Designing an antibody against a Microbacterium TfoX domain protein

The target is a TfoX N-terminal domain-containing protein from Microbacterium. Its binding site is made mostly of strands and loops, with a little helix, and mixes hydrophobic and charged side chains. The binder is an antibody Fv. Every structure and outcome described here is computed, not measured.

Target sequence: MAADRRIAEFIRDQLAELGDVQIKRLFSGWGLVLHGEFIGAVLGDEFYLKVDPYAFDRMSAEGGHAFSYTRKDGRLVTIDKWCSVPDAHLDNAASLTEYVRNMTGVL

Starting design: VH: QVQLLQSGAELVRPGSSVKISCKASGYTFTDYLMHWVKQRPGQGLEWIGQIFPANGATHYNGNFRDKATLTADKSSSTAYMHLSSLTSEDSAVYFCARLNSFFDSFDYWGQGTLVTVSA VL: DIQMTQSPASLSVSVGETVTITCRASENIRKSLIWYQQKQGKSPQLLVYAASILEDGVPSRFSGSGSGTQYSLKINSLQSEDFGSYYCQHRFGNVFTFGAGTKLEIK

Predicted starting complex, target first:
């Protein structure tokens, strides 16, 4: 299921304080890139952050989960470094920006 | 089509310096980090450092902090590496490589520049 | 810092054989493991990323696998163009680390 680019544009605009976030094609969705670094992705109707194990555990405690998909041969592929952002943090720009800084270390 | 074209081989004396270029084409140069990698003859790959061409920000492997200086010229889409105080240990092929930050992989590499430090 | 231990250092093999190369990390790297092929006199070429995802254009005889600290690159039915060196790679923070390499030589 292809993700709507307008969702990625909304999240980019929420994160404008971080700088010039670029939107790039990624799988069936959209990757967000800041200063040449991938920071997160919109895949399906969820927003994922690229995080270290410590941040992943904190996000998982709030209900976040890894991104996964099924290959044509039936095998499950999990991208262990990409964790979904709980919906509560998507409601306003200041909340989302602070969450992204805390979980990714982006300035 | 993405291409990274590096400057030609260098034969230099110990104690001198050299500047290697890496010209990018086929993509937006300022959108991607550029990395540099060393390979001594018959040996493996060693990461040197990175530069973000849009603002010139750099990070270096500590082993190269006093050896390599990375710069970029946005107008010519060219990244540069300056190597100083050359010794025989600096004789190697040097590659530039573009980072795919989604997966932390180097998806495109330059052809390499041979630097030979000889008395 | 994370050390990457690659084995074997070299192999003498014949066309048609199946080869397995391993890469062990000093810590759990959560499938953030990349494989490169370098033919003699050439630059490295990306083969596998995220431990198991083949780069476009890479023949299906190549496969990557692993999780945690243990990763493998397998080449089924080795072809003459597969001889050369193979390197694993991982990123920790802003530091990129390569394995020492595995040289595949014709027997």
């Amino acid at each position: 299921m292809a993700a709507d680019r307008r969702i990625a544009e909304f999240i980019r605009d929420q994160l404008a304080e971080l700088g010039d976030v670029q939107i790039k094609r990624l799988f069936s969705g959209w990757g967000l890139v800041l200063h040449g670094e991938f920071i997160g992705a919109v895949l399906g109707d969820e927003f994922y952050l690229k995080v270290d194990p410590y941040a992943f555990d904190r996000m998982s405690a709030e209900g976040g989960h890894a991104f996964s998909y099924t290959r044509k041969d039936g095998r499950l592929v999990t991208i262990d470094k990409w964790c979904s952002v709980p919906d509560a943090h998507l409601d306003n720009a200041a909340s989302l920006t602070e969450y992204v800084r805390n979980m990714t270390g982006v300035l | 089509q993405v291409q990274l074209l590096q400057s030609g081989a260098e034969l230099v004396r110990p104690g001198s310096s050299v500047k290697i270029s890496c010209k990018a084409s086929g993509y937006t140069f300022t959108d991607y980090l550029m990395h540099w990698v060393k390979q001594r003859p018959g040996q493996g790959l060693e990461w040197i450092g990175q530069i973000f061409p849009a603002n010139g920000a750099t990070h270096y492997n500590g082993n190269f902090r006093d050896k390599a200086t990375l710069t970029a010229d946005k107008s010519s889409s060219t990244a540069y590496m300056h190597l100083s105080s050359l010794t025989s240990e600096d004789s190697a092929v040097y590659f530039c490589a573009r980072l795919n930050s989604f997966f932390d992989s180097f998806d495109y590499w330059g052809q390499g520049t041979l630097v030979t430090v000889s008395a | 810092d994370i050390q990457m231990t690659q084995s074997p250092a070299s192999l003498s093999v014949s066309v048609g054989e199946t080869v397995t190369i391993t890469c062990r990390a000093s810590e759990n790297i959560r499938k953030s493991l990349i494989w490169y092929q370098q033919k003699q006199g050439k630059s490295p070429q990306l083969l596998v990323y995220a431990a198991s995802i083949l780069e476009d254009g890479v023949p299906s005889r190549f496969s990557g696998s692993g999780s945690g600290t243990q990763y493998s690159l397998k080449i089924n039915s080795l072809q003459s163009e597969d001889f050369g060196s193979y390197y694993c790679q991982h990123r920790f923070g802003n530091v990129f680390t390569f394995g020492a390499g595995t040289k595949l030589e014709i027997k």

Binder residues carry the prefix H: for the heavy chain or L: for the light chain, and target residues have no prefix. Numbering runs sequentially along each chain.

The first step puts phenylalanine in place of L:Ala50, a CDR-L2 residue that grazes Ile79. What does this do to predicted affinity? Nothing meaningful. The ring rests on Ile79 and L:Ser32 gains a hydrogen bond to Lys81, but L:Arg30 loses one to the Asp80 backbone, so the changes may cancel. The starting design stays.

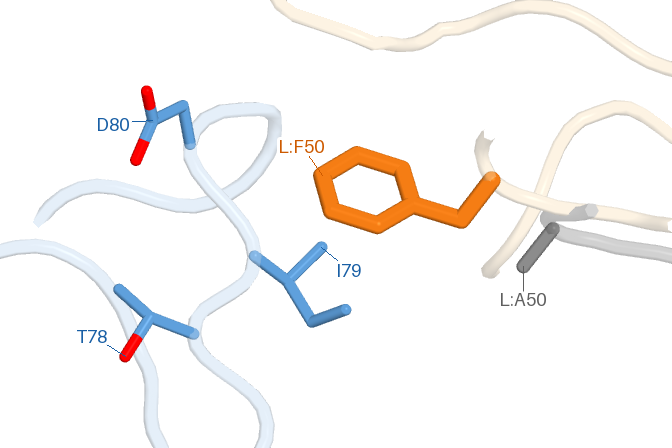
Phenylalanine in place of L:Ala50 near Thr78, Ile79 and Asp80, with the old side chain gray, the new one orange and target residues blue. Throughout, dashed lines are the polar contacts of just the one model drawn; the text follows the consensus of the predictions, so the two can differ.

Next come glycine in place of H:Asp104 and threonine in place of L:Ser32. The CDR-H3 aspartate forms salt bridges with Lys50 and Lys81 while lying near the like charge of Glu37, and the CDR-L1 serine brushes Lys81. Can this variant out-bind the starting design in the model? No, it falls far short and is dropped. No reliable pose emerges. Losing both salt bridges is a plausible cause, though the threonine may contribute.

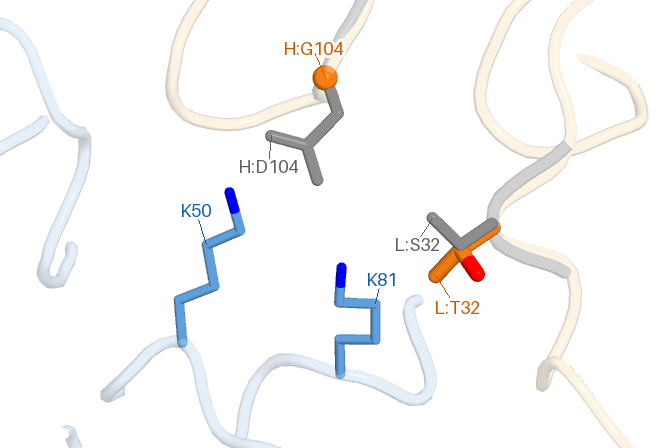
Glycine in place of H:Asp104 and threonine in place of L:Ser32, overlaid on the earlier pose with Lys50 and Lys81.

Now leucine goes in place of H:Phe102, whose CDR-H3 ring lies against Lys24, Leu26, Gly31, Val33 and Phe38. Does predicted binding improve or worsen? Neither, and phenylalanine stays. Leucine contacts Leu26, Phe38 and Trp82 and makes a backbone hydrogen bond to Trp82. Another sizeable hydrophobic side chain apparently serves this patch equally well.

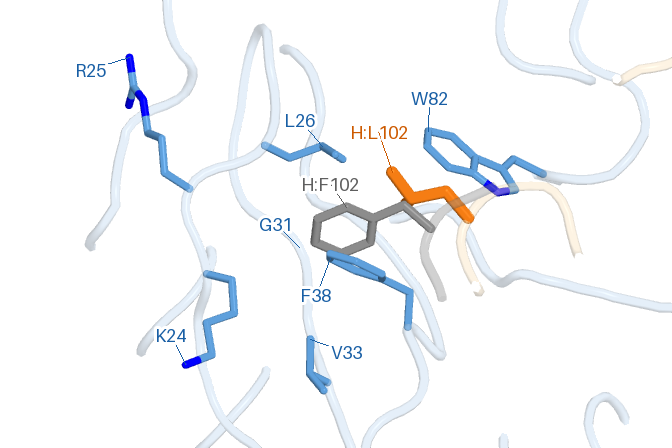
Leucine in place of H:Phe102 among target residues including Leu26, Val33, Phe38 and Trp82.

What does aspartate in place of H:Asn100, a CDR-H3 residue with no lasting target contact, do to computed affinity? It raises it, and this becomes the best design so far. The aspartate makes no lasting contact either, but H:Phe102 now leans on Trp82 and bonds to it through its own backbone, H:Asp104 settles against Lys81, and some contacts with Lys24 and Gly36 go. The effect seems indirect, perhaps through loop shape or charge.

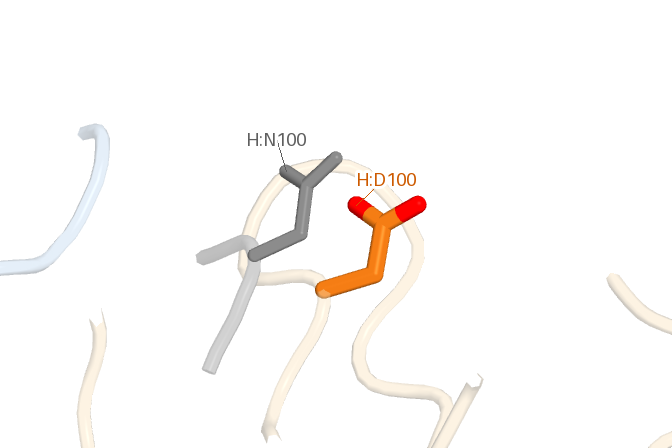
Aspartate in place of H:Asn100, with no target residue close enough to draw.

The next step tries isoleucine in place of L:Ser32 and tryptophan in place of L:Ile53. The serine skims Lys81, and the CDR-L2 isoleucine sits on Val77. Is this pair expected to out-bind the best design so far? No, it falls well short and is discarded. The new isoleucine touches Pro53 and Lys81, and the tryptophan covers Tyr69, Arg71 and Val77, while L:Lys31 loses a hydrogen bond to Thr78. Either larger side chain may crowd the interface despite the added contact.

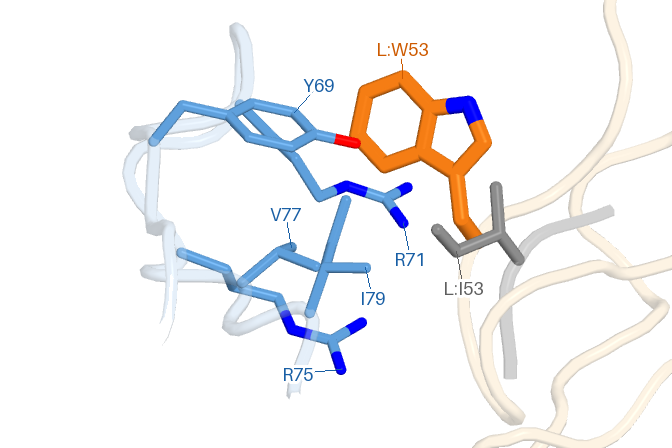
Tryptophan in place of L:Ile53 near Tyr69, Arg71 and Val77.

Consider isoleucine in place of H:Phe102 with histidine in place of H:Asp104. The ring now contacts Leu26, Phe38, Leu43 and Trp82, and the aspartate pairs with Lys50 and Lys81. Can you tell whether modelled binding improves or worsens? It worsens sharply, and neither substitution is kept. The model finds no dependable pose. As with glycine at H:104, the lysines lose their negative partner, though the branched isoleucine could also fit poorly.

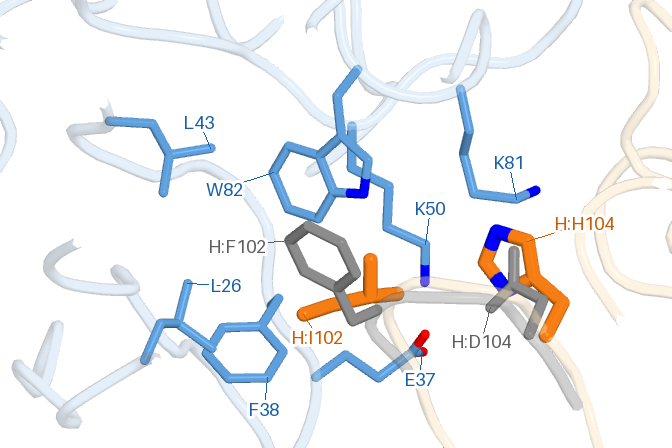
Isoleucine in place of H:Phe102 and histidine in place of H:Asp104, overlaid on the earlier pose with Phe38, Lys50, Lys81 and Trp82.

Leucine in place of H:Tyr32 comes with arginine in place of L:Ser52. The CDR-H1 tyrosine just reaches Gly36, and the CDR-L2 serine has no regular partner. What happens to predicted affinity? It holds steady, so the design is unchanged. Leucine grazes Lys24 and Gly36 and arginine finds no partner, although L:Lys31 gains a salt bridge to Asp80. Both positions seem too peripheral to matter much.

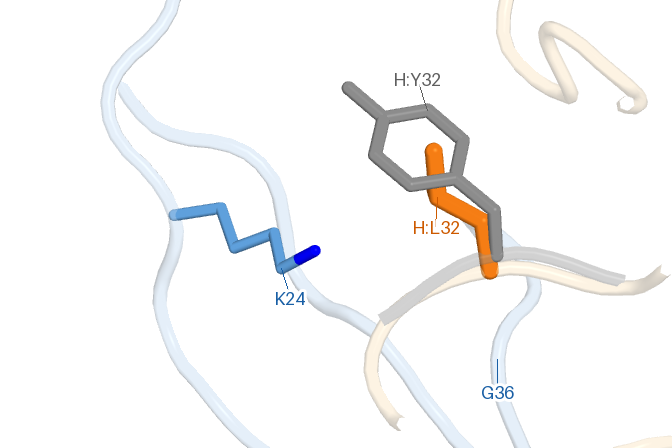
Leucine in place of H:Tyr32 near Lys24 and Gly36.

Now leucine goes in place of both L:Arg30 and L:Arg91. The first, in CDR-L1, lies on Pro53 and Phe56 and forms salt bridges with Asp57 and Asp80. The second, in CDR-L3, pairs with Glu37 but sits near the positive Lys50. Can the double variant out-bind the best design so far in the model? Yes, it can, and both leucines are carried forward.

The pose shifts. L:Leu30 nestles against Asp52, Pro53, Asp80 and Lys81, while L:Leu91 only brushes Lys81. H:Gln50 gains a hydrogen bond to Glu37, and H:Phe52 trades His35 for Lys24 and Val33. Removing positive charge near the target's lysines may outweigh the lost salt bridges, but neither leucine can be credited alone.

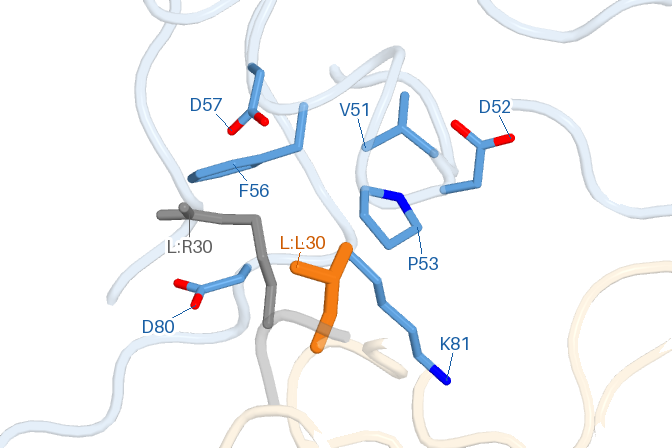
Leucine in place of L:Arg30 near Asp52, Pro53, Asp57, Asp80 and Lys81.

Arginine then goes in place of L:Asn94, a CDR-L3 residue in light contact with Glu37. Is binding predicted to improve or worsen? It looks neutral, and asparagine stays. The arginine does form a salt bridge with Glu37, but that may only repay the cost of taking both charges away from water.

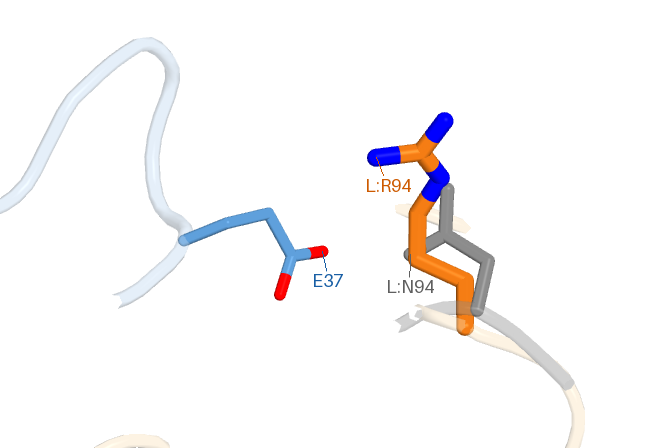
Arginine in place of L:Asn94 beside Glu37.

Take threonine in place of H:Ser101, which touches Phe38 from CDR-H3 and bonds through its backbone to Lys50. What does this do to computed affinity? It lowers it, so serine remains. Threonine keeps both interactions and adds Leu26, so the contacts do not explain the loss. Its branching might strain the loop.

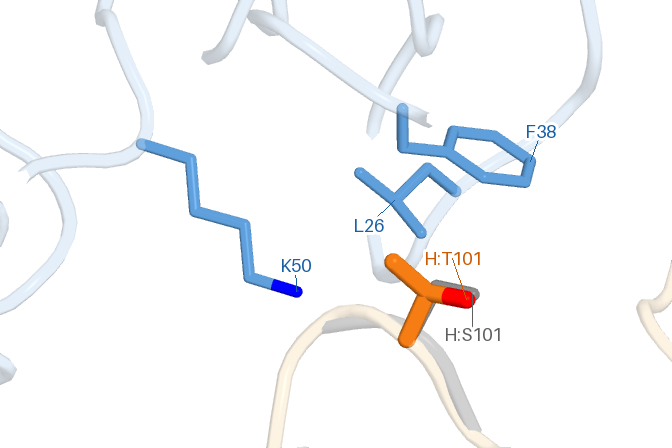
Threonine in place of H:Ser101 with Leu26, Phe38 and Lys50.

Next is alanine in place of H:Phe102, whose ring is now surrounded by Leu26, Phe27, Leu43, Phe67, Ile79 and Trp82. Is this variant expected to out-bind the best design so far? No, it falls short, and the ring stays. Alanine keeps the backbone bond to Trp82 but otherwise reaches only Phe38. The pose moves, and H:Gln50 lets go of Glu37. Since leucine was tolerated earlier, the pocket probably needs hydrophobic bulk more than an aromatic ring.

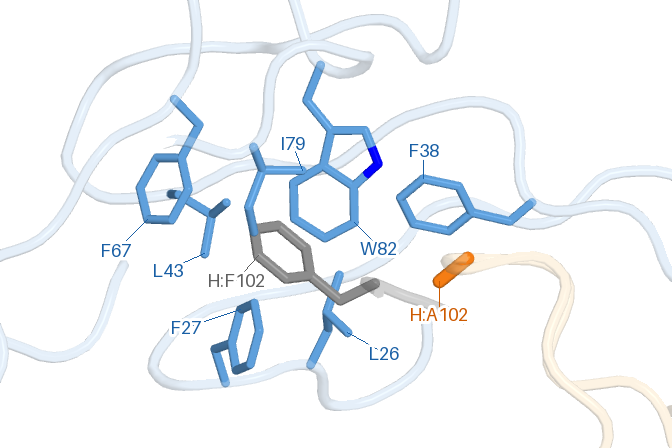
Alanine in place of H:Phe102 with Leu26, Phe27, Phe38, Leu43, Phe67, Ile79 and Trp82.

Another step pairs leucine in place of H:Phe52 with valine in place of L:Ala50. The CDR-H2 ring covers Lys24, Val33 and Gly36, while the alanine grazes Ile79. Does modelled binding improve or worsen? It worsens, and both are set aside. Valine meets Ile79 and L:Asp56 pairs with Arg71, but leucine scarcely reaches Val33 and Gly36, and H:Asp31 loses its salt bridge to Lys24. The missing ring is the likelier cause, since phenylalanine at L:50 was tolerated earlier, but this step does not isolate it.

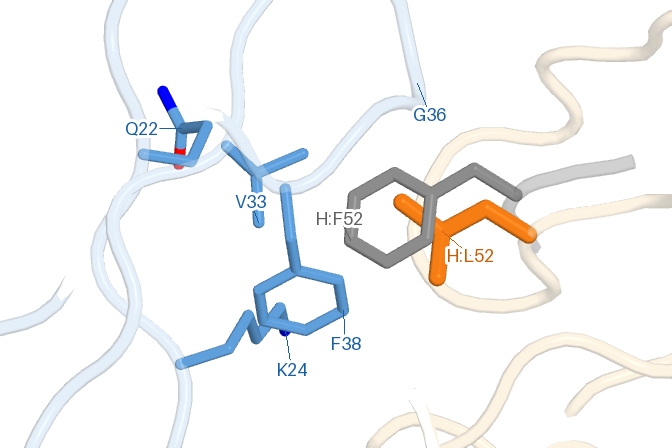
Leucine in place of H:Phe52 near Lys24, Val33 and Gly36.

Now try tyrosine in place of H:Phe52 and histidine in place of L:Leu30. The phenylalanine rests on Lys24, Val33 and Gly36, and the leucine on Asp52, Pro53, Asp80 and Lys81. What do they do to predicted affinity? They lower it, and neither is kept. Tyrosine hydrogen-bonds to Gln22 but leaves Lys24. Histidine hydrogen-bonds to Asp57 and Asp80 but leaves Asp52 and Lys81, and its neighbors L:Asn28 and L:Ser32 also lose packing. The new polar bonds apparently do not repay the lost fit.

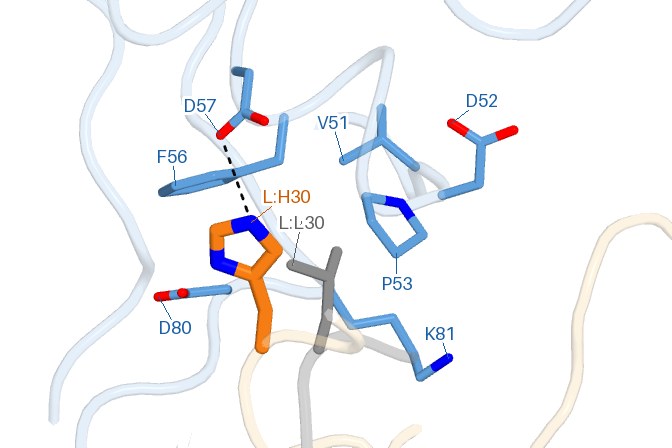
Histidine in place of L:Leu30 near Asp52, Pro53, Asp57, Asp80 and Lys81.

Tyrosine goes in place of L:Phe92, a CDR-L3 ring lying along Lys50, Val51 and Asp52. Can it out-bind the best design so far in the model? No, it ties, and phenylalanine stays. The tyrosine holds no persistent contact, and L:Ser32 loses packing against Lys81. These losses do not account for a tie, unless the ring contributes little.

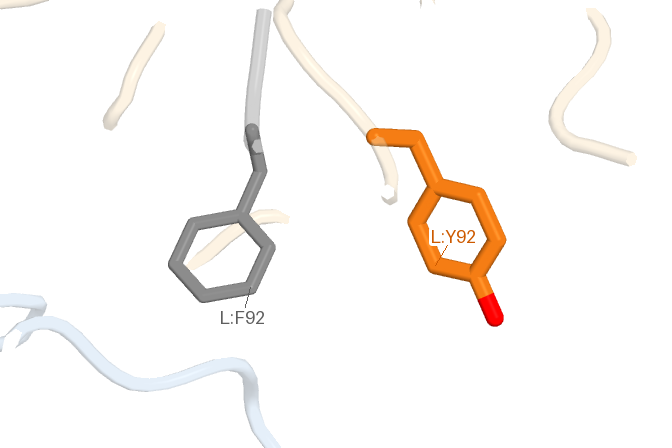
Tyrosine in place of L:Phe92, with the old binder overlaid on the new pose and no target residue close enough to draw.

Consider tryptophan in place of L:Tyr49, a framework residue that just touches Arg71. Can you tell whether predicted binding improves or worsens? It worsens greatly, so tyrosine is retained. Tryptophan only skims Tyr69 and Arg71, which does not explain so large a drop. Its bulk may disturb the neighboring binder loops.

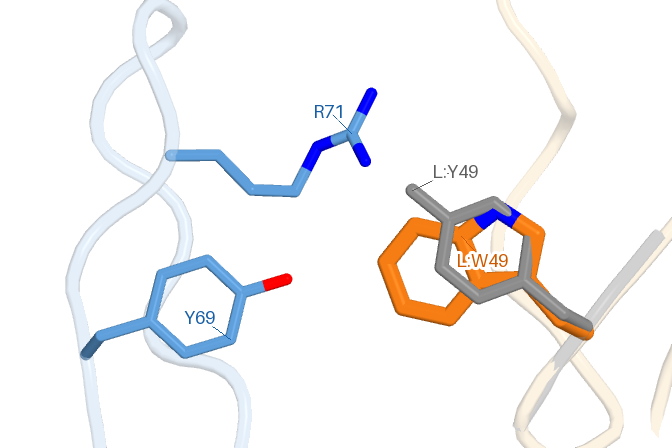
Tryptophan in place of L:Tyr49 near Tyr69 and Arg71.

Alanine in place of H:Phe102 is now combined with histidine in place of L:Leu30. The ring fills the pocket around Leu26 and Trp82, and the leucine spans Asp52, Pro53, Asp80 and Lys81. What does this do to computed affinity? It lowers it steeply, and the pair is rejected. The pose shifts, leaving alanine with only Phe38, without its backbone bond to Trp82, and histidine with only Pro53. The setback is larger than with alanine alone, suggesting that histidine carries its own cost.

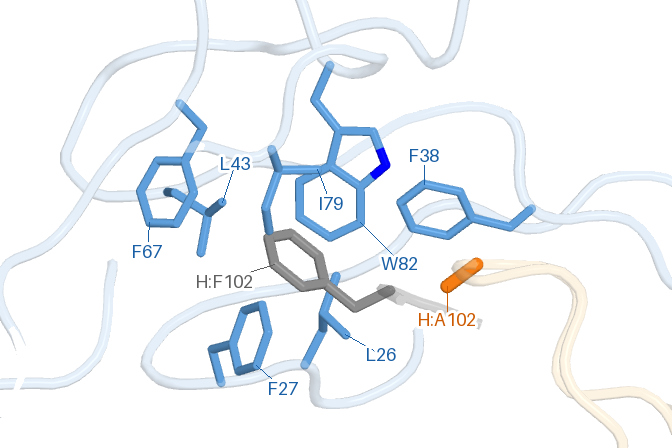
Alanine in place of H:Phe102 among target residues including Leu26, Phe38 and Trp82.

The best design overall carries aspartate in place of H:Asn100 and leucine in place of both L:Arg30 and L:Arg91. It is predicted to bind far better than the starting design, with a confidently modelled interface.

Final design: VH: QVQLLQSGAELVRPGSSVKISCKASGYTFTDYLMHWVKQRPGQGLEWIGQIFPANGATHYNGNFRDKATLTADKSSSTAYMHLSSLTSEDSAVYFCARLDSFFDSFDYWGQGTLVTVSA VL: DIQMTQSPASLSVSVGETVTITCRASENILKSLIWYQQKQGKSPQLLVYAASILEDGVPSRFSGSGSGTQYSLKINSLQSEDFGSYYCQHLFGNVFTFGAGTKLEIK

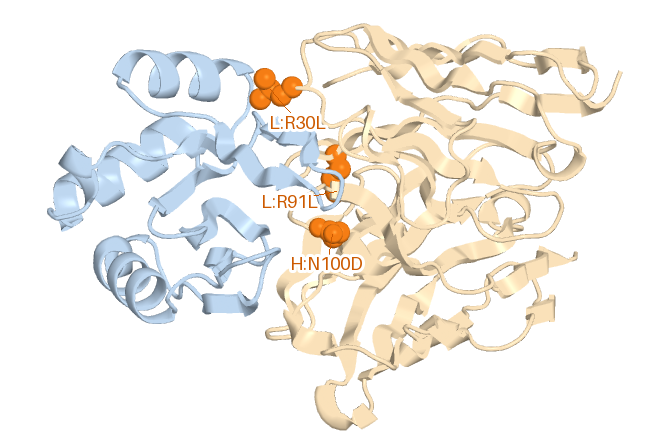
The final complex, with the target pale blue, the binder pale orange and side chains that differ from the start as orange spheres.

For this target, the predictions favor an interface centered on CDR-H3. That means a large hydrophobic side chain at H:102 for the pocket around Leu26 and Trp82, with H:Phe103 alongside on Phe27, Tyr69 and Ile79, a small serine at H:101 and aspartate at H:100. They also support aspartate at H:104 facing Lys50 and Lys81, although it was only replaced in paired substitutions. On the flanks they favor leucines at L:30 and L:91 and, less certainly, phenylalanine at H:52 over Lys24, Val33 and Gly36. Glu37 is met by hydrogen bonds from H:Gln50 and H:His59, and an added salt bridge there brings no predicted gain.

The predictions argue against emptying the hydrophobic pocket, removing the negative charge beside the two lysines, using histidine at L:30 or tryptophan at L:49, and enlarging L:32 and L:53 together. Extra contacts alone are a poor guide to predicted affinity at this site.